The target is a PABC domain-containing protein from Coregonus sp. 'balchen'.

Target sequence: MPQKTSQQEMNALFQVHMQQLAVCQTLYLLIHTTHPSLAPEITGMIVELENSELLPMLESPQTLPTKVEDASAVYEAHVAQAKTPAPIA

Starting minibinder sequence: NNNEITITEDVPPEDEDVPQNIKVTIRVEVKDEDGDTFTLEFTQIFIGMPFSMARRIVLRIVKRFIREAEERGYTARVTIRFRPVPPQ

Here is the predicted structure of the unmutated complex.
Amino acid sequence: MPQKTSQQEMNALFQVHMQQLAVCQTLYLLIHTTHPSLAPEITGMIVELENSELLPMLESPQTLPTKVEDASAVYEAHVAQAKTPAPIA
Amino acid sequence: NNNEITITEDVPPEDEDVPQNIKVTIRVEVKDEDGDTFTLEFTQIFIGMPFSMARRIVLRIVKRFIREAEERGYTARVTIRFRPVPPQ
Repeated sequence: MPQKTSQQEMNALFQVHMQQLAVCQTLYLLIHTTHPSLAPEITGMIVELENSELLPMLESPQTLPTKVEDASAVYEAHVAQAKTPAPIA
Repeated sequence: NNNEITITEDVPPEDEDVPQNIKVTIRVEVKDEDGDTFTLEFTQIFIGMPFSMARRIVLRIVKRFIREAEERGYTARVTIRFRPVPPQ
């Protein structure tokens, strides 16, 4: 009875966050299959998302490739930018 | 800041970027406003992931959980253990 309010609340909150670990593992495997050099960076960007954005990705895997391609474009632009500062010397 | 997260890493530093199977155990000690305590525990295996990536994911998510717990008036102290899992 009383223990249920605080323990239930924290257990529910904890499980929501722990579900993100399973999401991130699934996303990493998918990204590593399609874009192996980008998987660490794209997965790291995805962990910044709220659960409201992550859980639909697990329920609708058809949208996941689009998100990977968008993040891949951002990462590739970042890498291209980092590689240009040195060669001018 | 105040020892809210304790990490034990059984992955050698030279293997930090090697894709491998990593078991994580997350234990949380929660204290409510009345000083009563309870614990939460979770275990997952990351498959084919560098330890540096698994650590980054876990720390980000755990830090978010701690902040959300504190916003609700709880204190959370988290112990995380990373351990490599041998190949099948």

All structures and outcomes described here are computed predictions, not laboratory measurements.

## Mutant 1: Q44N+S52T+E68D

What Q44N+S52T+E68D produces is essentially unaltered predicted binding, so the starting design remains the current lead. On the binder's third strand, Q44 lies against target L21 and hydrogen-bonds to the backbone of L21 and A22. The shorter N44 bonds to target Q25 instead, and the binder's backbone bond to Q25 moves from I47 to I45. On the binder's helix, D68 keeps the hydrogen bond to target H17, while neither serine nor threonine at 52 makes steady contact.

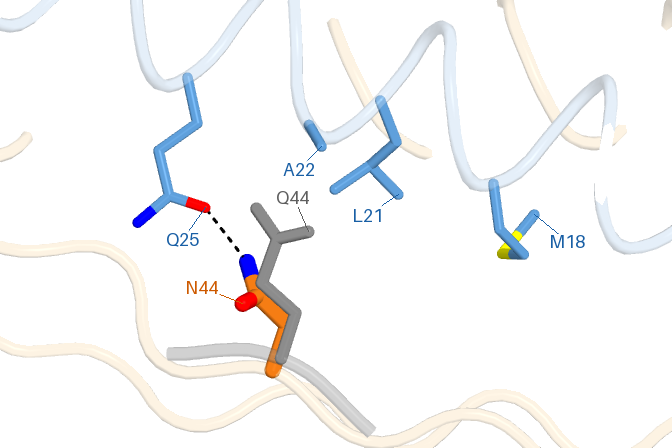
Q44N beside target L21, A22 and Q25, with the old side chain gray, the new one orange and target residues blue. Throughout, dashed lines are the polar contacts of just the one model drawn; only those that persist from model to model count as bonds in the text.

## Mutant 2: F38L+F42I+A69M

F38L+F42I+A69M, when placed in the current lead, leaves modelled binding about where it was and is not kept. Two aromatic rings on the third strand become smaller aliphatic groups: L38 loses target S6 but keeps Q7 and M10, and I42 loses target L21 but keeps F14 and M18. The longer M69 reaches from the helix to target M10. Added contact there may offset the losses, or the rings may simply be dispensable.

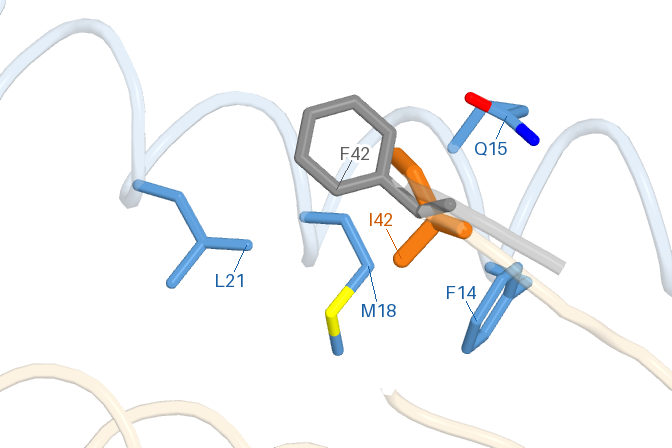
F42I with target F14, M18 and L21.

## Mutant 3: R60K+I61V+Y74W

Following R60K+I61V+Y74W, the target is predicted to be bound about as well as by the current lead, which stays. On the helix, K60 loses contact with target V47 but preserves the salt bridge to E48. The smaller V61 retains target H17 and L21 while giving up Q20. In the loop after the helix, W74 still covers target S6, E9 and M10 but lacks tyrosine's hydrogen bond to E9, which suggests that this bond matters little.

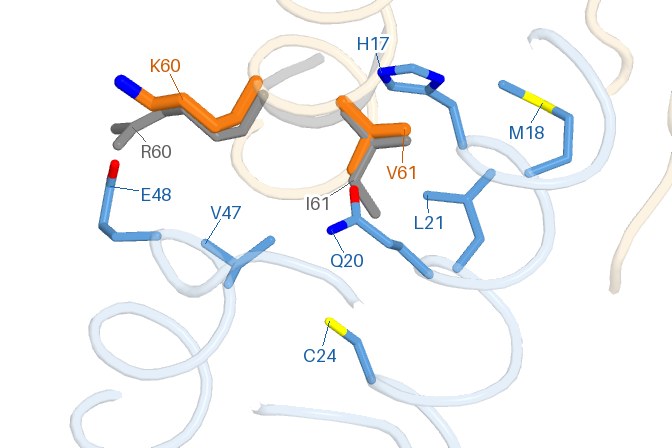
I61V and R60K with target H17, Q20, L21, V47 and E48.

## Mutant 4: F42A+R60K+I61A

Predicted binding with F42A+R60K+I61A holds, and the lead is unchanged. A42 still touches target F14 and M18 but not L21, A61 only grazes the surface that isoleucine covered, and K60 keeps the salt bridge to target E48. Binder I57 and V58 now meet target L21. These neighbours may compensate, which would explain why removing so much hydrophobic bulk costs so little.

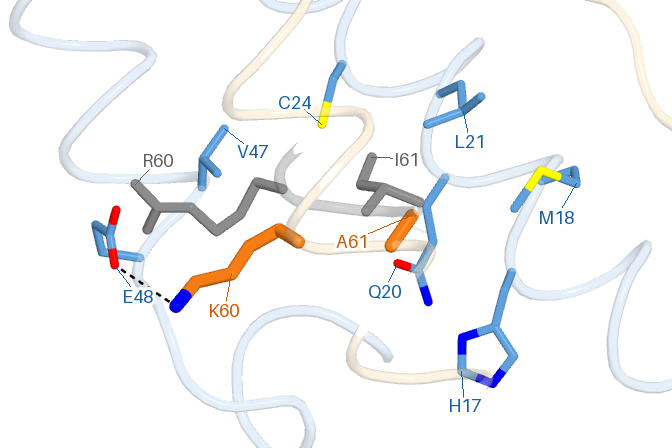
I61A and R60K with target H17, Q20, L21 and E48.

## Mutant 5: I61Q

I61Q produces no clear change in computed binding and is not carried forward. Glutamine keeps isoleucine's contacts with target Q20 and L21, and its amide hydrogen-bonds to H17. Elsewhere, binder V58 gains target L21, binder I57 loses target V47, and binder R64 loses its bond to target Q20. This partly polar site accepts a polar side chain, but here the gains and losses appear to cancel.

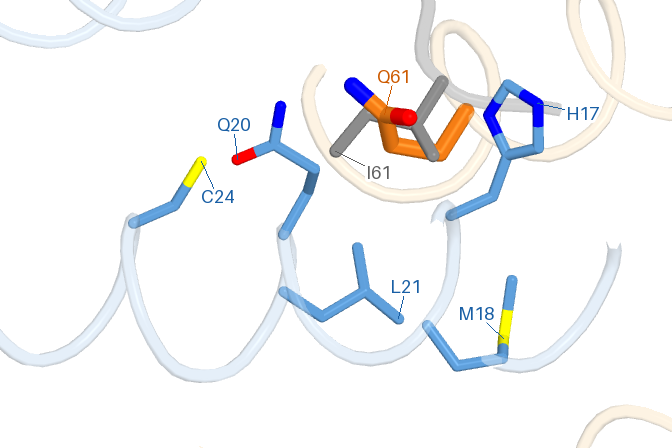
I61Q with target H17, Q20 and L21.

## Mutant 6: I26T+R60K+Y74V

Placed in the current lead, I26T+R60K+Y74V leaves predicted binding much as it was and is set aside. On the second strand, T26 is branched like isoleucine and maintains contact with target F14 and M18. K60 reproduces arginine's contacts with target V47 and E48. V74 gives up target S6 and E9, touching T5 and M10 instead, so an aromatic ring seems unnecessary at this edge of the interface.

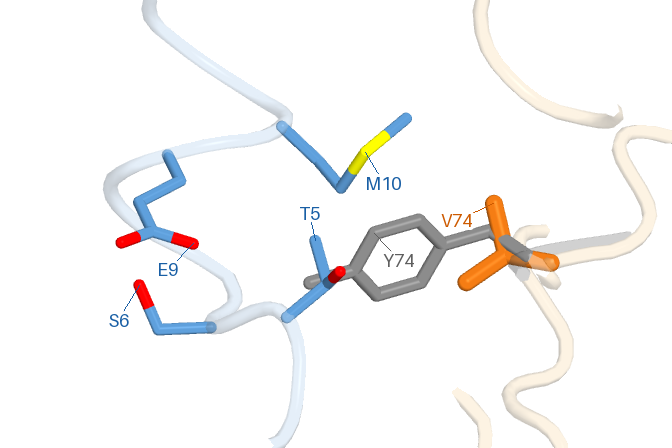
Y74V with target T5, S6, E9 and M10.

## Mutant 7: Q44F+I61A+E68D

After Q44F+I61A+E68D, the target is expected to be bound about as well as before, and the current lead stands. F44 cannot make glutamine's hydrogen bonds but lays its ring against target L21, A22 and Q25. A61 retains only target Q20, and binder I57 and V58 again move onto target L21. D68 keeps target L13 and the bond to H17. Position 44 appears to accept either polar or nonpolar contact.

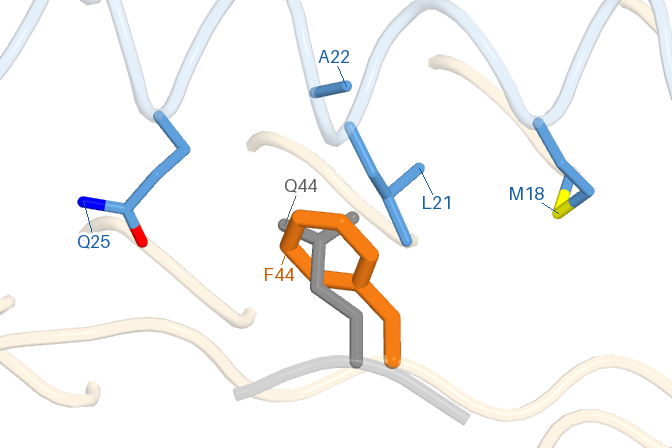
Q44F with target L21, A22 and Q25.

## Mutant 8: M53L

Predicted binding with M53L improves, and this mutant becomes the current lead. Position 53, early in the helix, touches target Y28, P40 and T43 as either methionine or leucine. Elsewhere, binder I61 gains target V47 and binder F46 loses target Q25, so the contacts offer no obvious explanation. Leucine is branched and less flexible than methionine, and it may sit more snugly against this largely nonpolar patch. As the only mutation, it earns the credit.

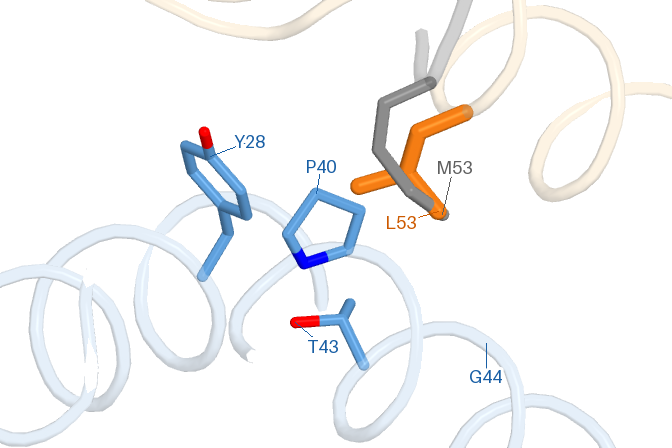
M53L with target Y28, P40 and T43.

## Mutant 9: I45M+I47M+E68R

What I45M+I47M+E68R yields is practically unaltered modelled binding, so the M53L design remains the lead. On the third strand, position 45 only brushes target Q25 before and after, and position 47 bonds to Q25 through its backbone, which methionine does equally well. R68 loses the hydrogen bonds that glutamate makes to target H17 and N51 in the current lead, but rests against L13 and H17. Even reversing the charge at 68 is tolerated in this combination.

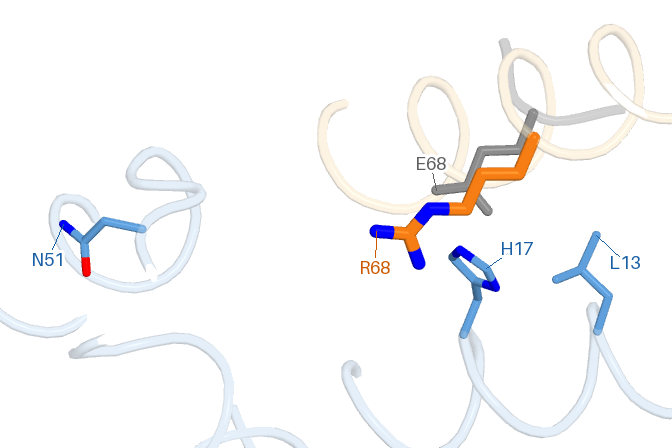
E68R with target L13, H17 and N51.

## Mutant 10: F65W

F65W, when placed in the current lead, leaves computed binding near its previous level and is not adopted. F65 projects from the helix onto target L13, F14 and H17, and the larger indole adds M10. At the same time, binder L40 loses target M10, and binder I26 and F38 lose target M18 and S6, respectively. The extra bulk seems to redistribute contact more than add to it.

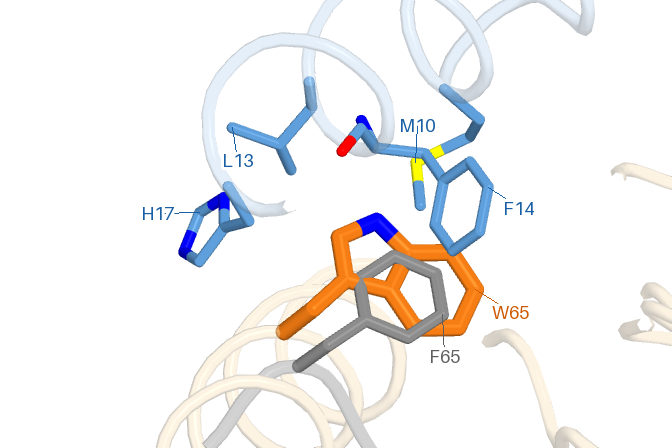
F65W with target M10, L13, F14 and H17.

## Mutant 11: R60K

Following R60K, the target is predicted to be bound about as well as by the current lead, which is retained. Lysine keeps the salt bridge to target E48, although its hydrocarbon stem now rests on V47 instead of E48. Far away, binder D32 and D34 engage target S6 and K4, without net benefit. Tested alone, this mutation indicates that either positive side chain serves at position 60.

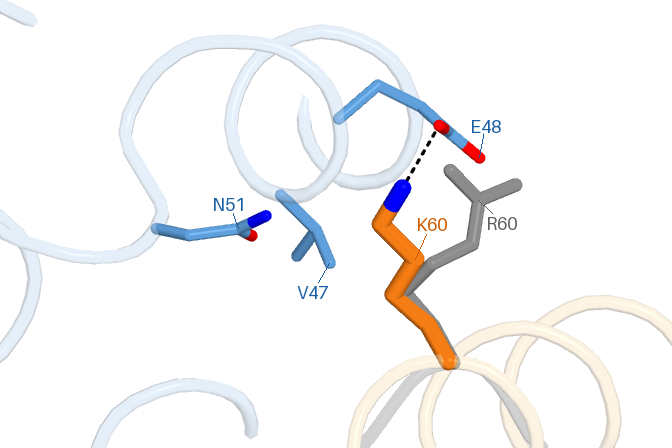
R60K with target V47 and E48.

## Mutant 12: I47L+M49F+L53Q

Predicted binding with I47L+M49F+L53Q worsens, and the mutant is discarded. Q53 keeps target P40 but loses Y28 and T43, while F49, at the end of the third strand, touches target Q25 and Y28 as methionine did. The backbone bond to target Q25 passes from binder 47 to I45, and binder R56 loses its salt bridge to target E48. A similar backbone switch is harmless in mutant 1, so a polar amide in place of leucine at 53 is a plausible cause, although no mutant isolates it.

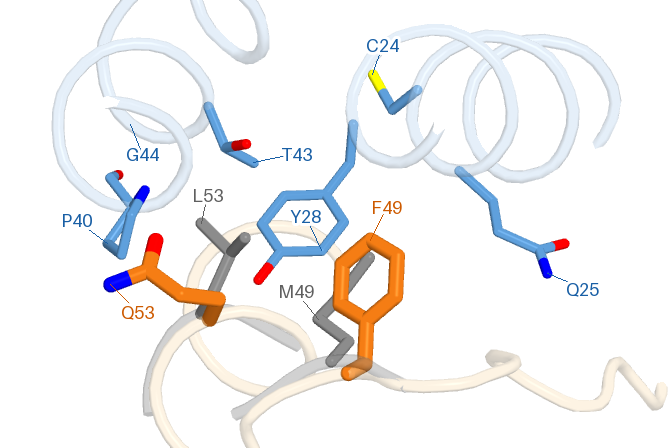
M49F and L53Q with target Q25, Y28, P40 and T43.

## Mutant 13: E68Q

E68Q produces essentially unaltered predicted binding and is not kept. The neutral amide preserves contact with target L13 and the hydrogen bond to H17, losing the bond to N51. Together with the aspartate and arginine mutants, this suggests that position 68 needs neither a negative charge nor a particular hydrogen bond.

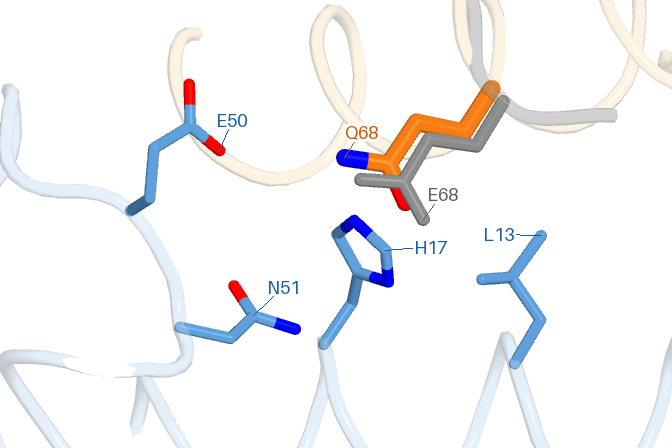
E68Q with target L13, H17 and N51.

## Mutant 14: I26V+T37I+I47N

Introduced into the current lead, I26V+T37I+I47N leaves modelled binding about level, and the lead stays. V26, though shorter than isoleucine, still reaches target F14 and M18. Position 37 on the third strand has no lasting target contact in either form. N47 keeps the backbone bond to target Q25, as expected for an interaction that does not use the side chain.

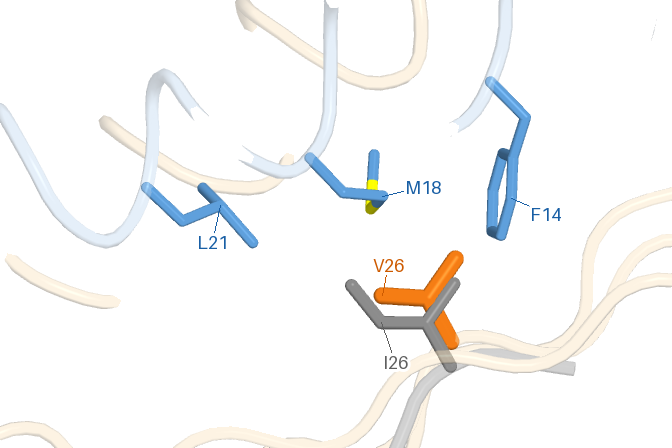
I26V with target F14 and M18.

## Mutant 15: Y74K

With Y74K, the target is expected to be bound about as well as by the current lead, so tyrosine is retained. K74 touches only target M10, giving up S6 and E9. Lysine could in principle pair with target E9, but no such salt bridge appears. As with tryptophan and valine, contact with M10 persists and the rest seems expendable.

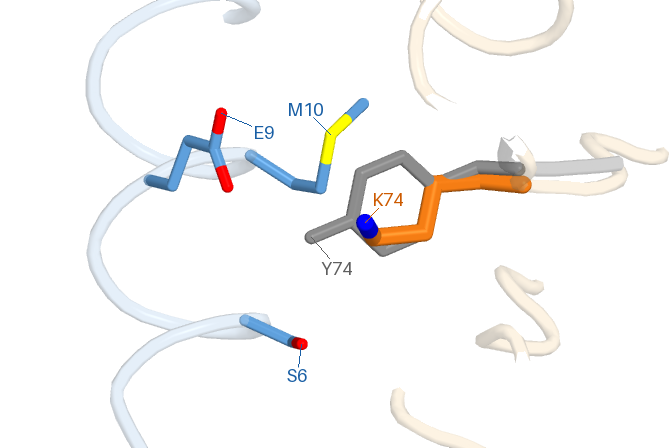
Y74K with target S6, E9 and M10.

## Mutant 16: V30I+F65L+R72Q

Computed binding with V30I+F65L+R72Q holds, and the lead does not change. On the second strand, the larger I30 turns a glancing contact with target M10 into a firm one. L65 covers target L13, F14 and H17 as phenylalanine did, suggesting that a hydrophobic group need not be aromatic here. Near the helix's end, Q72 loses arginine's salt bridge to target E9 and most of its contact with M10 and L13. That loss is either minor or offset by the other mutations.

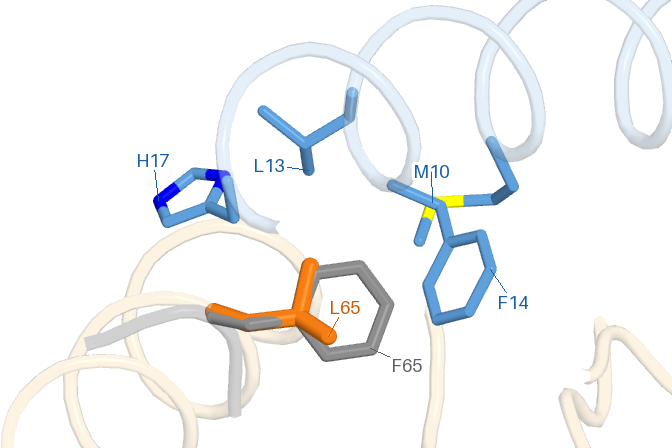
F65L with target L13, F14 and H17.

## Mutant 17: R56K+R60K+I61Q

What R56K+R60K+I61Q produces is tighter predicted binding, and it becomes the current lead. All three positions lie on the helix. K56 and K60 preserve the arginines' salt bridges to target E48, and K56 keeps the hydrogen bond to the backbone of target G44 while its stem shifts from G44 to E48. Q61 gives up target V47, retains Q20 and L21, and hydrogen-bonds to both H17 and N51. Binder I57 and V58 gain target L21, and binder P50 gains target P40.

The bond from Q61 to target N51, absent in mutant 5, may contribute. However, I61Q alone is neutral in the starting design, R60K alone is neutral in the M53L design, and R56K is never tested separately, so the gain can be assigned only to the combination.

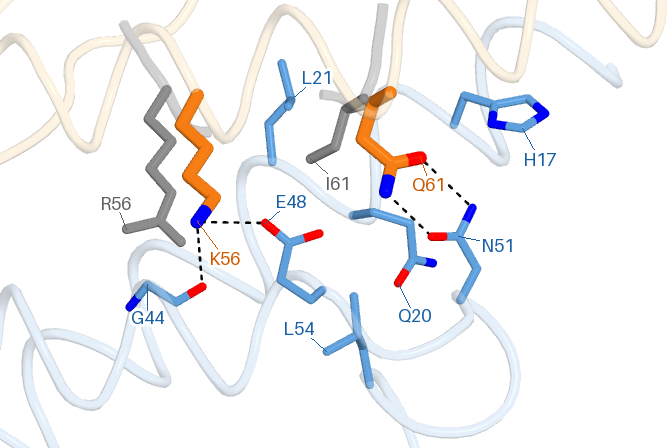
I61Q and R56K with target H17, Q20, L21, G44, E48 and N51.

## Mutant 18: A69S

A69S, when placed in the current lead, leaves predicted binding about where it was and is not carried forward. Alanine and serine at this helical position both make only faint contact with target M10 and L13. The added hydroxyl finds no hydrogen-bonding partner on the target, which probably explains the lack of effect.

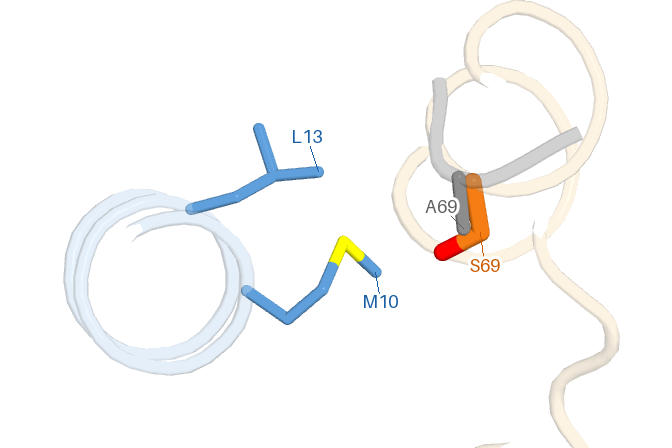
A69S with target M10 and L13.

## The resulting design

The best design overall is mutant 17, which carries M53L+R56K+R60K+I61Q. It has a confidently modelled interface and is predicted to bind better than the starting design.

Final sequence: NNNEITITEDVPPEDEDVPQNIKVTIRVEVKDEDGDTFTLEFTQIFIGMPFSLARKIVLKQVKRFIREAEERGYTARVTIRFRPVPPQ

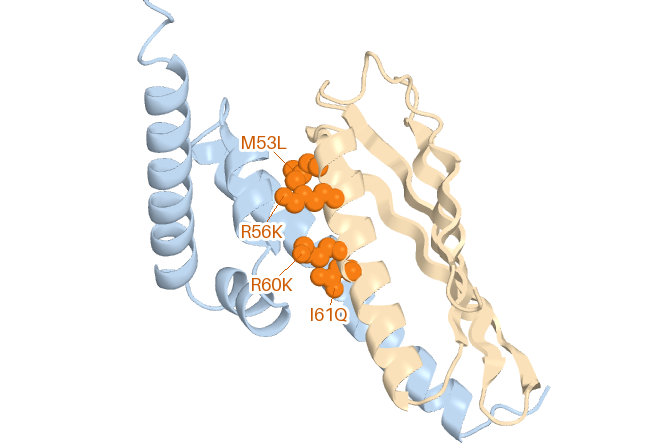
The final complex, with the target pale blue, the binder pale orange and side chains that differ from the start as orange spheres.

The predictions favor a binder that covers the target's hydrophobic helical face, formed by M10, L13, F14, M18 and L21. Binder positions 26, 28, 38, 40, 42, 57, 58 and 65 supply this cover with nonpolar side chains, and those tested tolerate changes in size. Beside target Y28, P40 and T43, binder M49 and P50 add contact, and leucine is favored over methionine at 53, the only single mutation with a predicted gain.

At the polar part of the site, the predictions favor lysines at binder 56 and 60 facing target E48, combined with glutamine at 61 bridging target H17 and N51. Binder R64 also bonds to target N51 and the backbone of L49, although it is never varied. Positions 44, 47, 68, 69 and 74 accept diverse side chains, and adding bulk at 65 brings no predicted benefit. The change to avoid is I47L+M49F+L53Q, most plausibly because it puts a polar side chain at 53 and loosens contact with the patch around target Y28.